# Interface mutations in a minibinder against a bacterial DUF4440 protein

The starting design is a 65-residue minibinder that lays two helices against a bacterial DUF4440 domain-containing protein.

Target sequence: MNNGKSEQELISLSNEKWRWMSECKIDSLNSLFHEKAVFVHMGATMSKEQELDVIRSGRIHYKDVDIQEVSVPFIGETTVILLSKIRLVAVVGGNEVTNPFVVTEVYVKQNDTWMLASLSFTRLLTP

Starting design: MEKFSKEFKVILRIMLYAFLDNNSEESKKNFYKMLKKEGYEEDWEPFKKYLDSPELIEELIEKLQ

Computed backbone of the complex, before any changes:
């Protein structure tokens, strides 16, 4: 059962995640990411350690995220599939690129704490 | 190119998809810099040829999977 307080908690957490990614707050991201977290970039998968490494090294820099639409469907009380339509300005290997995405973020609640289990970028063919 | 690490292949694929949508000579330079930084400078000349057309870029993306 979804309630407004839990939905707002997840929206706030997702907003903080983008900020932490932009500011390279590796310790905060490490605490948020589930140990088995997987990240999907343009069809390629990365582990938690790989995602943290590309952020830490600046190989991917999440420069600016414009969050345009968000939905927060709950599956039971401990799993959320957060969907956001975003416009991402990223620097990848030194190249600044802007892409429209729908981003899928799967959160699981463990020990009364929400953790990110998966994040997948789906590039929109049109904004 | 078969010797690229798994992690480097992922970065290259992300860069190549972005290059398909918006390419420039400046963005080409960053492929060279990345290859050099990662110790693959000798791969630049064969790599560079793939950047000449969308079809070749897509072929390279497939090779890097």
């Amino acid at each position: 059962m979804n309630n407004g307080k839990s939905e707002q908690e997840l929206i706030s957490l997702s907003n903080e995640k983008w900020r932490w990614m932009s500011e390279c707050k590796i310790d905060s991201l490490n605490s948020l990411f589930h140990e088995k977290a997987v990240f999907v970039h343009m069809g390629a998968t990365m582990s938690k350690e790989q995602e943290l490494d590309v952020i830490r090294s600046g190989r991917i820099h999440y420069k600016d995220v414009d969050i345009q639409e968000v939905s927060v469907p709950f599956i039971g009380e401990t799993t959320v599939i957060l969907l956001s339509k975003i416009r991402l300005v990223a620097v990848v290997g030194g190249n600044e690129v802007t892409n429209p995405f729908v981003v899928t973020e799967v959160y699981v609640k463990q020990n009364d704490t929400w953790m990110l289990a998966s994040l997948s970028f789906t590039r929109l063919l049109t904004p | 190119m078969e010797k690229f690490s798994k992690e480097f292949k992922v970065i290259l694929r992300i860069m190549l998809y972005a290059f398909l949508d918006n390419n420039s000579e400046e963005s080409k330079k960053n492929f060279y810099k990345m290859l050099k930084k990662e110790g693959y400078e000798e791969d630049w000349e064969p790599f560079k040829k793939y950047l000449d057309s969308p079809e070749l870029i897509e072929e390279l993306i497939e090779k890097l999977q």

Helix 1 supplies most of the interface. Its Val10, Ile11, Ile14, Met15, Tyr17 and Ala18 cover a largely nonpolar target surface that includes His41, Met42, Met46, Ile60, Val92 and Val97, while its Asp21 pairs with target Arg123. Helix 2 follows the target from Gly93 to Asn95 and places Glu38 against target Arg59. All structures and outcomes here are computational predictions rather than laboratory measurements. Each variant is made from, and compared with, the best design so far, called the working design.

## The contact faces of the two helices

Mutating arginine 13 to isoleucine in helix 1 is predicted to be harmful. Either side chain only grazes the target near Ala44. On helix 2, Ser27 and Asn30 lose hydrogen bonds to target Asn95 and Gly94, respectively, so the cost may come from a shift in how the binder sits.

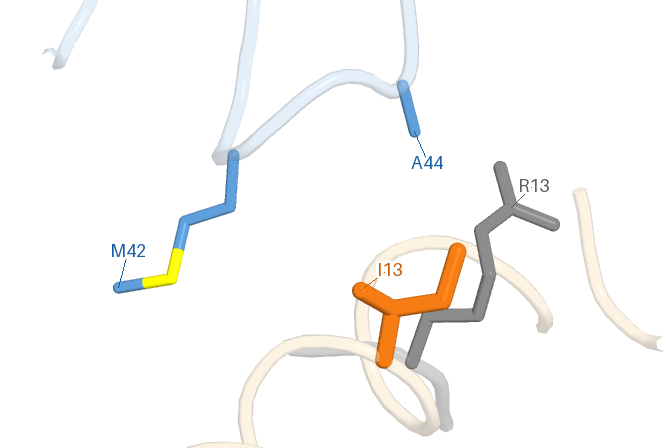
Arginine 13 to isoleucine near target Met42 and Ala44, with the old side chain in gray, the new one in orange and target residues in blue. Dashes in these pictures mark polar contacts in a single prediction; the text follows the consensus of the predictions, so the two can differ.

With methionine 34 to phenylalanine in helix 2, the modelled interface improves. Both residues rest against target Gly93. Glycine leaves the loop backbone exposed, and a flat ring may cover it better than a flexible chain does. Phe34 enters the working design, even though binder Asn30 loses its hold on target Gly94.

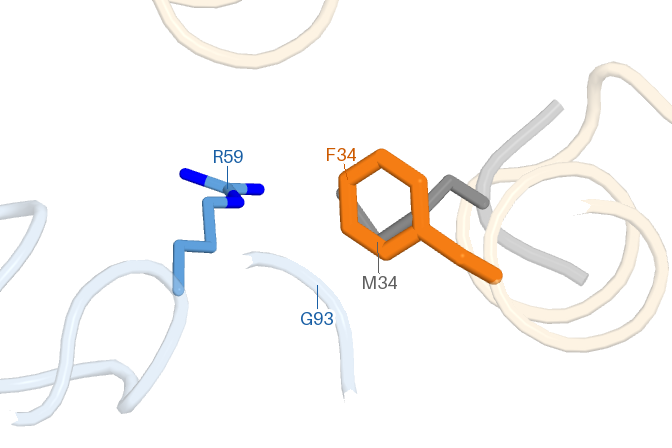
Methionine 34 to phenylalanine, with target Arg59 and Gly93.

Changing methionine 15 to glutamine in helix 1 is predicted to be harmless but brings no gain. Nonpolar contact with target Val92 and Gly93 gives way to a hydrogen bond with target Asn95, apparently an even trade. Met15 stays.

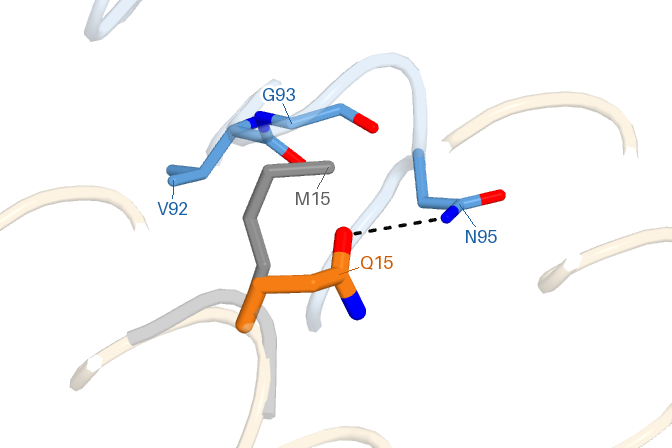
Methionine 15 to glutamine beside target Val92, Gly93 and Asn95.

## The start of helix 1 and the target helix

A variant combining lysine 6 to threonine and glutamate 7 to isoleucine outperforms the working design in silico. Lys6 hydrogen-bonds to target Thr45, whereas Thr6 only brushes target Gln50. Glu7 forms a salt bridge with target Arg59 but lies near the like-charged target Asp53; Ile7 instead lies against target Gln50 and Val54. Replacing repulsion with nonpolar contact may explain the gain, although the two mutations are not separated. Both are carried forward.

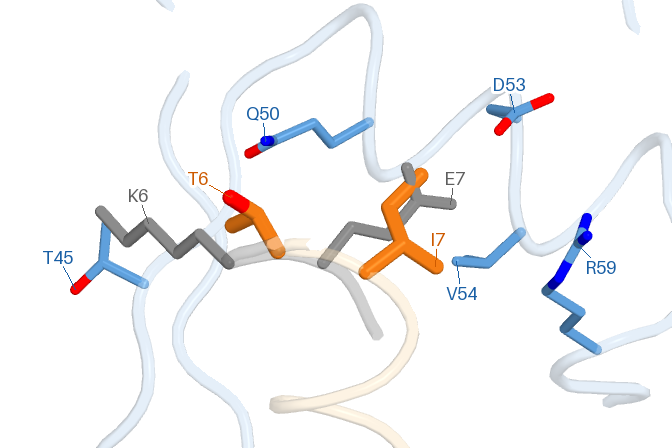
Lysine 6 to threonine and glutamate 7 to isoleucine, with target Thr45, Gln50, Asp53, Val54 and Arg59.

Isoleucine 7 to serine is expected to reduce affinity. The small polar side chain makes no lasting contact with the target, giving up Gln50 and Val54 on its helix. This suggests that Ile7 contributes useful packing beyond simply lacking a charge.

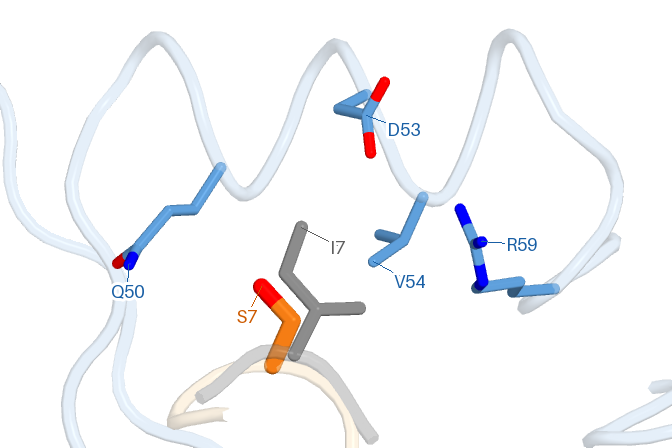
Isoleucine 7 to serine facing target Gln50, Asp53, Val54 and Arg59.

## Around the target's glycine loop

On mutation of asparagine 30 to tyrosine in helix 2, the modelled interface deteriorates sharply. The ring contacts target Gly94 and Asn95, but the hydrogen bonds from binder Asn30 and Ser27 to target Asn95 disappear. Added bulk seems a poor substitute for this polar fit.

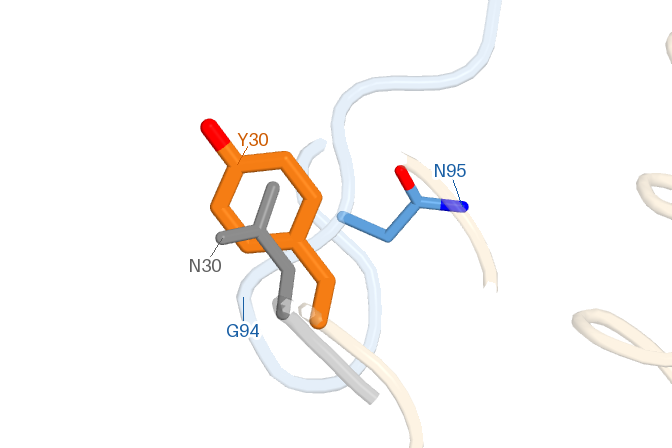
Asparagine 30 to tyrosine beside target Gly94 and Asn95.

Isoleucine 11 to tyrosine, in helix 1, is predicted to be very harmful. Tyrosine meets the same target residues, Arg59, Ile60 and Val92, but surrounding contacts rearrange: binder Ile14 leaves target His41, and binder Ser27 releases target Asn95. The ring is probably too large to fit without displacing the helix.

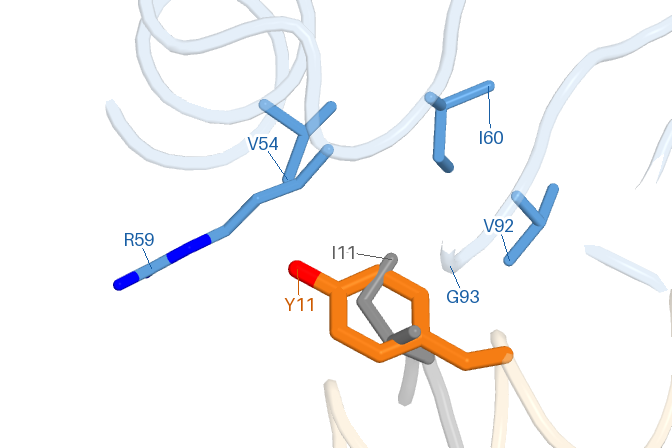
Isoleucine 11 to tyrosine among target Val54, Arg59, Ile60 and Val92.

Together, methionine 15 to histidine and alanine 18 to leucine underperform by a wide margin in silico. His15 gives up target Gly93 but hydrogen-bonds to target Asn95 and the backbone of target Val92. A helical turn away, Leu18 retains contact with target Val97 and adds target Asn95. Binder Ile14 loses target His41, which may reflect crowding, but neither mutation can be blamed alone.

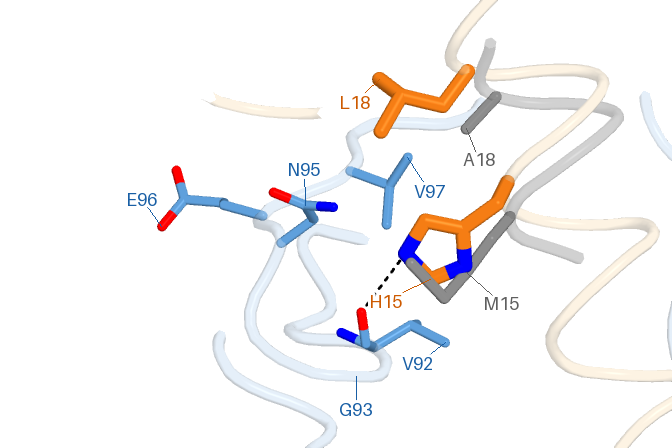
Methionine 15 to histidine and alanine 18 to leucine, with target Val92, Asn95 and Val97.

Phenylalanine 31 to glutamine in helix 2 is expected to reduce affinity. Phe31 only skims target Gly93 and Asn95, and Gln31 still skims the latter, so the contacts explain little. The ring may instead help hold the binder's own helices together.

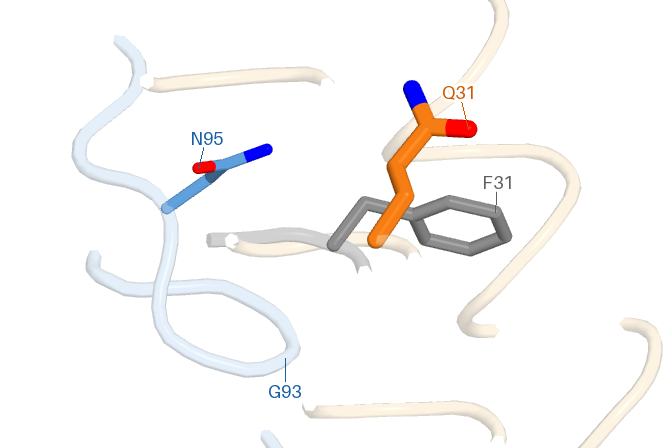
Phenylalanine 31 to glutamine near target Gly93 and Asn95.

## Beside target Met42

Tyrosine 17 to tryptophan in helix 1 leaves the modelled interface about as good as before. Both rings lean on target Met42, and the larger one finds no new partner. Either aromatic appears adequate, and Tyr17 is retained.

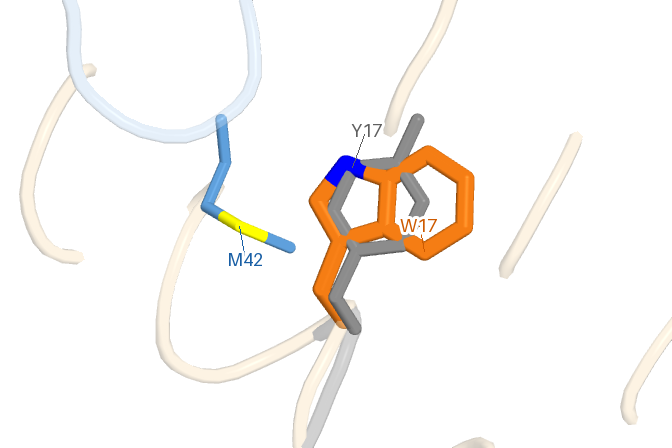
Tyrosine 17 to tryptophan against target Met42.

Arginine 13 to isoleucine, repeated in the current working design, is predicted to be harmless. Arginine's hydrogen bond to the backbone of target Met42 gives way to glancing contacts, while binder Gln65 gains a bond to that backbone and may compensate. The mutation is not kept, but its earlier cost evidently depends on the surrounding sequence.

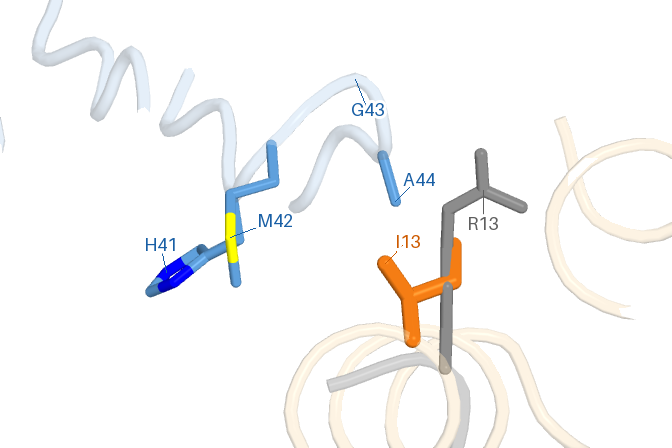
Arginine 13 to isoleucine alongside target His41, Met42, Gly43 and Ala44.

## Around target Arg59 and the neighboring strands

With isoleucine 7 to phenylalanine, the modelled interface deteriorates greatly. The ring keeps target Val54 but exchanges target Gln50 for Asp53 and Arg59, and binder Ile14 slips off target His41. Taken with the serine variant, this points to a site suited to a medium-sized aliphatic side chain.

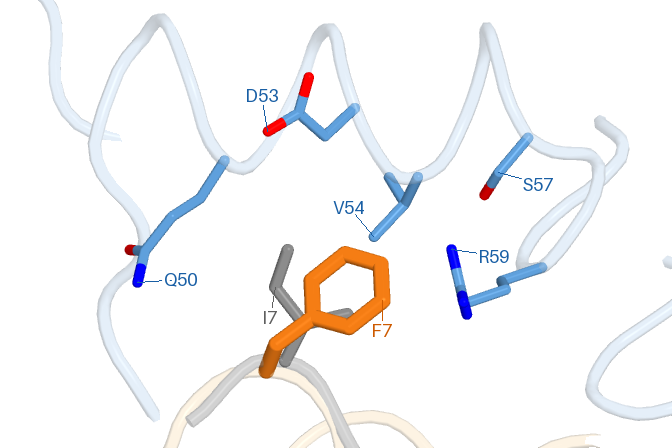
Isoleucine 7 to phenylalanine, with target Gln50, Asp53, Val54 and Arg59.

Isoleucine 11 to valine is expected to enhance affinity. Shorter by one carbon, valine only lightly touches target Arg59, Ile60 and Val92, against which isoleucine presses. Binder Val10 now reaches target His41 while Ile14 stays in place, suggesting that the smaller residue lets helix 1 settle more comfortably. Val11 joins the working design.

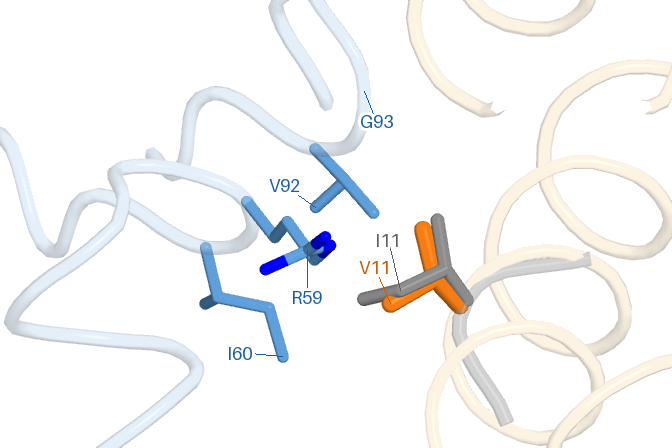
Isoleucine 11 to valine among target Arg59, Ile60, Val92 and Gly93.

The phenylalanine 34 to arginine variant underperforms severely in silico. Arg34 still contacts target Gly93, but it brings a positive charge up against target Arg59. Repulsion, together with loss of the ring, is a likely cause.

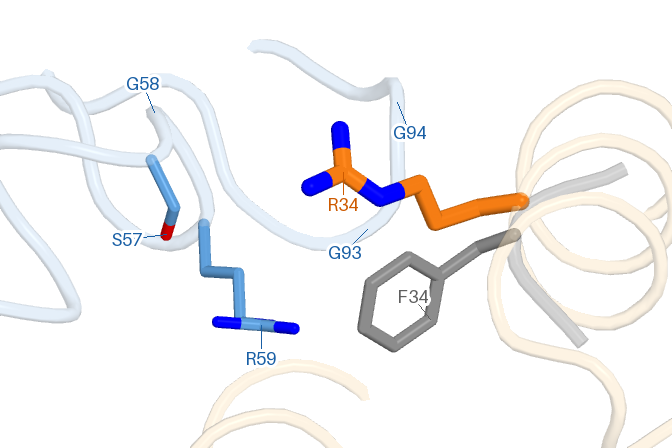
Phenylalanine 34 to arginine near target Arg59, Gly93 and Gly94.

Pairing valine 10 to threonine with alanine 18 to lysine is predicted to be harmful. Thr10 keeps valine's contacts with target His41, Ala44 and Met46, while Lys18 touches target Asn95 as well as Val97. Both mutations put polar groups on the largely nonpolar face of helix 1, where burial may be costly; their separate effects are unknown.

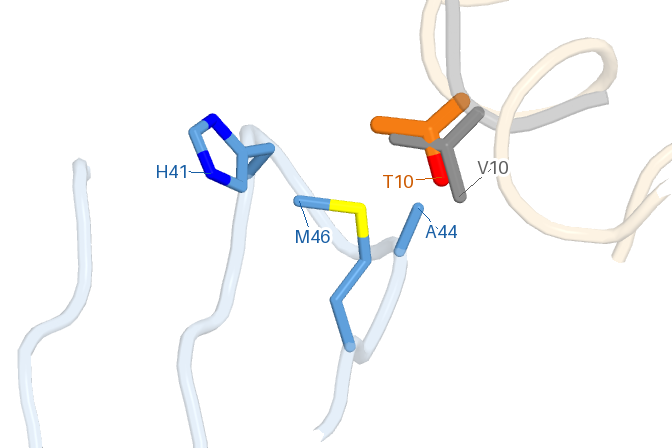
Valine 10 to threonine against target His41, Ala44 and Met46.

Glutamate 38 to tyrosine in helix 2 is expected to reduce affinity substantially. Glu38 lies along target Arg59 and forms a salt bridge with it, whereas tyrosine finds no stable partner on the target. The charge pair appears to anchor this part of the helix.

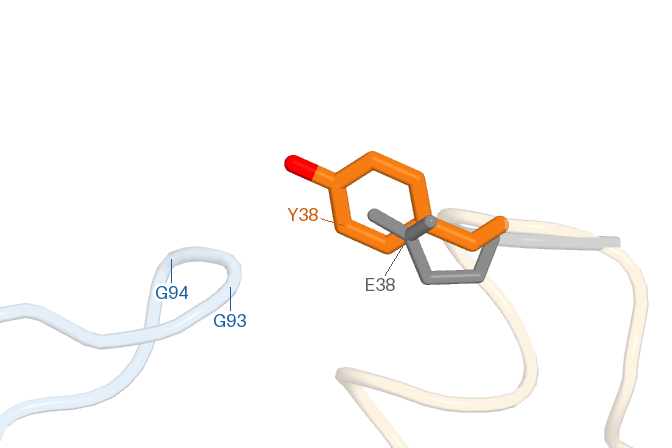
Glutamate 38 to tyrosine, with the old binder overlaid on the new pose and target Gly93 and Gly94 shown.

## From the glycine loop to target Arg123

After mutation of methionine 15 to arginine, the modelled interface deteriorates markedly. Arginine keeps target Val92 and Asn95 but loses target Gly93. The tolerated glutamine also loses that contact, so arginine's charge or greater length is the more plausible problem.

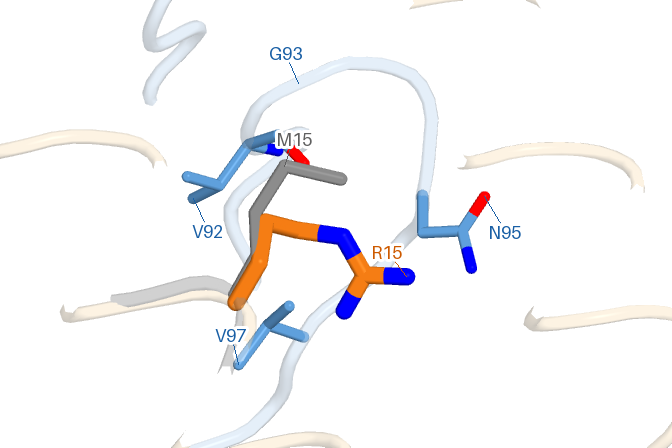
Methionine 15 to arginine beside target Val92, Gly93, Asn95 and Val97.

Aspartate 21 to tyrosine, at the end of helix 1, underperforms in silico. The salt bridge to target Arg123 is replaced by a ring lying against the same residue. Complementary charge seems to be worth more here than added surface.

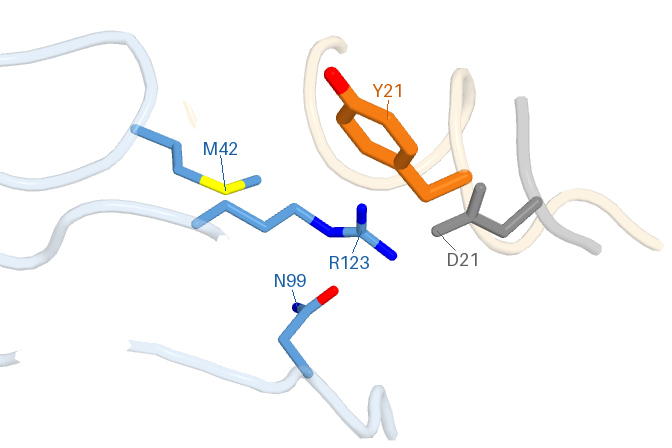
Aspartate 21 to tyrosine, with target Met42, Asn99 and Arg123.

The combination of valine 11 to leucine and asparagine 30 to tyrosine is predicted to be strongly harmful. Leu11 restores close contact with target Arg59, Ile60 and Val92, while Tyr30 again trades the hydrogen bond to target Asn95 for packing against the loop. Tyr30 alone is very damaging in an earlier working design and could account for this result, leaving leucine's effect uncertain.

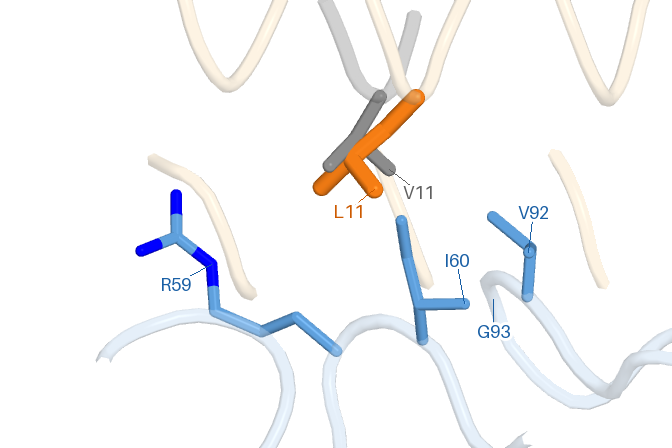
Valine 11 to leucine among target Arg59, Ile60, Val92 and Gly93.

## The interface as a whole

The best design carries lysine 6 to threonine, glutamate 7 to isoleucine, isoleucine 11 to valine and methionine 34 to phenylalanine. It far outperforms the starting design in silico, and its interface is predicted with confidence.

Final design: MEKFSTIFKVVLRIMLYAFLDNNSEESKKNFYKFLKKEGYEEDWEPFKKYLDSPELIEELIEKLQ

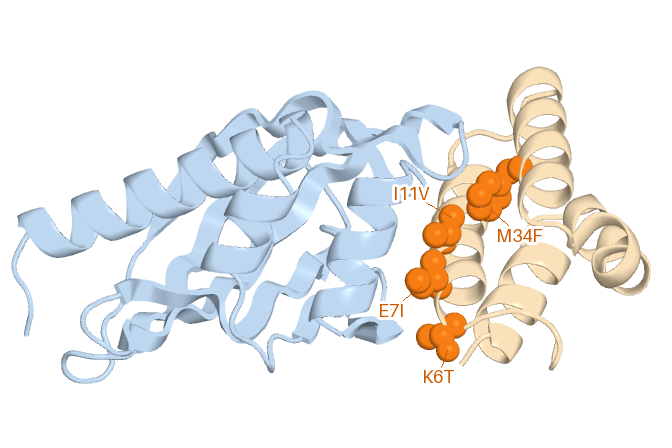
The final complex, with the target in pale blue, the binder in pale orange and side chains that differ from the start as orange spheres.

The predictions favor a helix 1 face of modestly sized nonpolar residues: isoleucine at position 7 against the target helix, valine at 10 and 11, and Ile14 spanning target His41 and Val92. Many unfavorable variants lose the contact between Ile14 and target His41, although a neutral one does too. Binder position 15 accepts methionine or glutamine, and position 17 accepts tyrosine or tryptophan. Alanine remains the safest choice at 18, though its replacements are tested only alongside other mutations.

Around this face, the predictions favor phenylalanine at binder positions 31 and 34, the latter covering target Gly93, and hydrogen bonds from Ser27 and Asn30 to target Asn95. Acidic residues at binder positions 21 and 38 match target Arg123 and Arg59. The changes to avoid are aromatic bulk at 7, 11 or 30, a small polar residue at 7, arginine at 15 or 34, and loss of either salt bridge. Against this target, the modelled interface gains more from side chains of suitable size and charge than from additional contacts.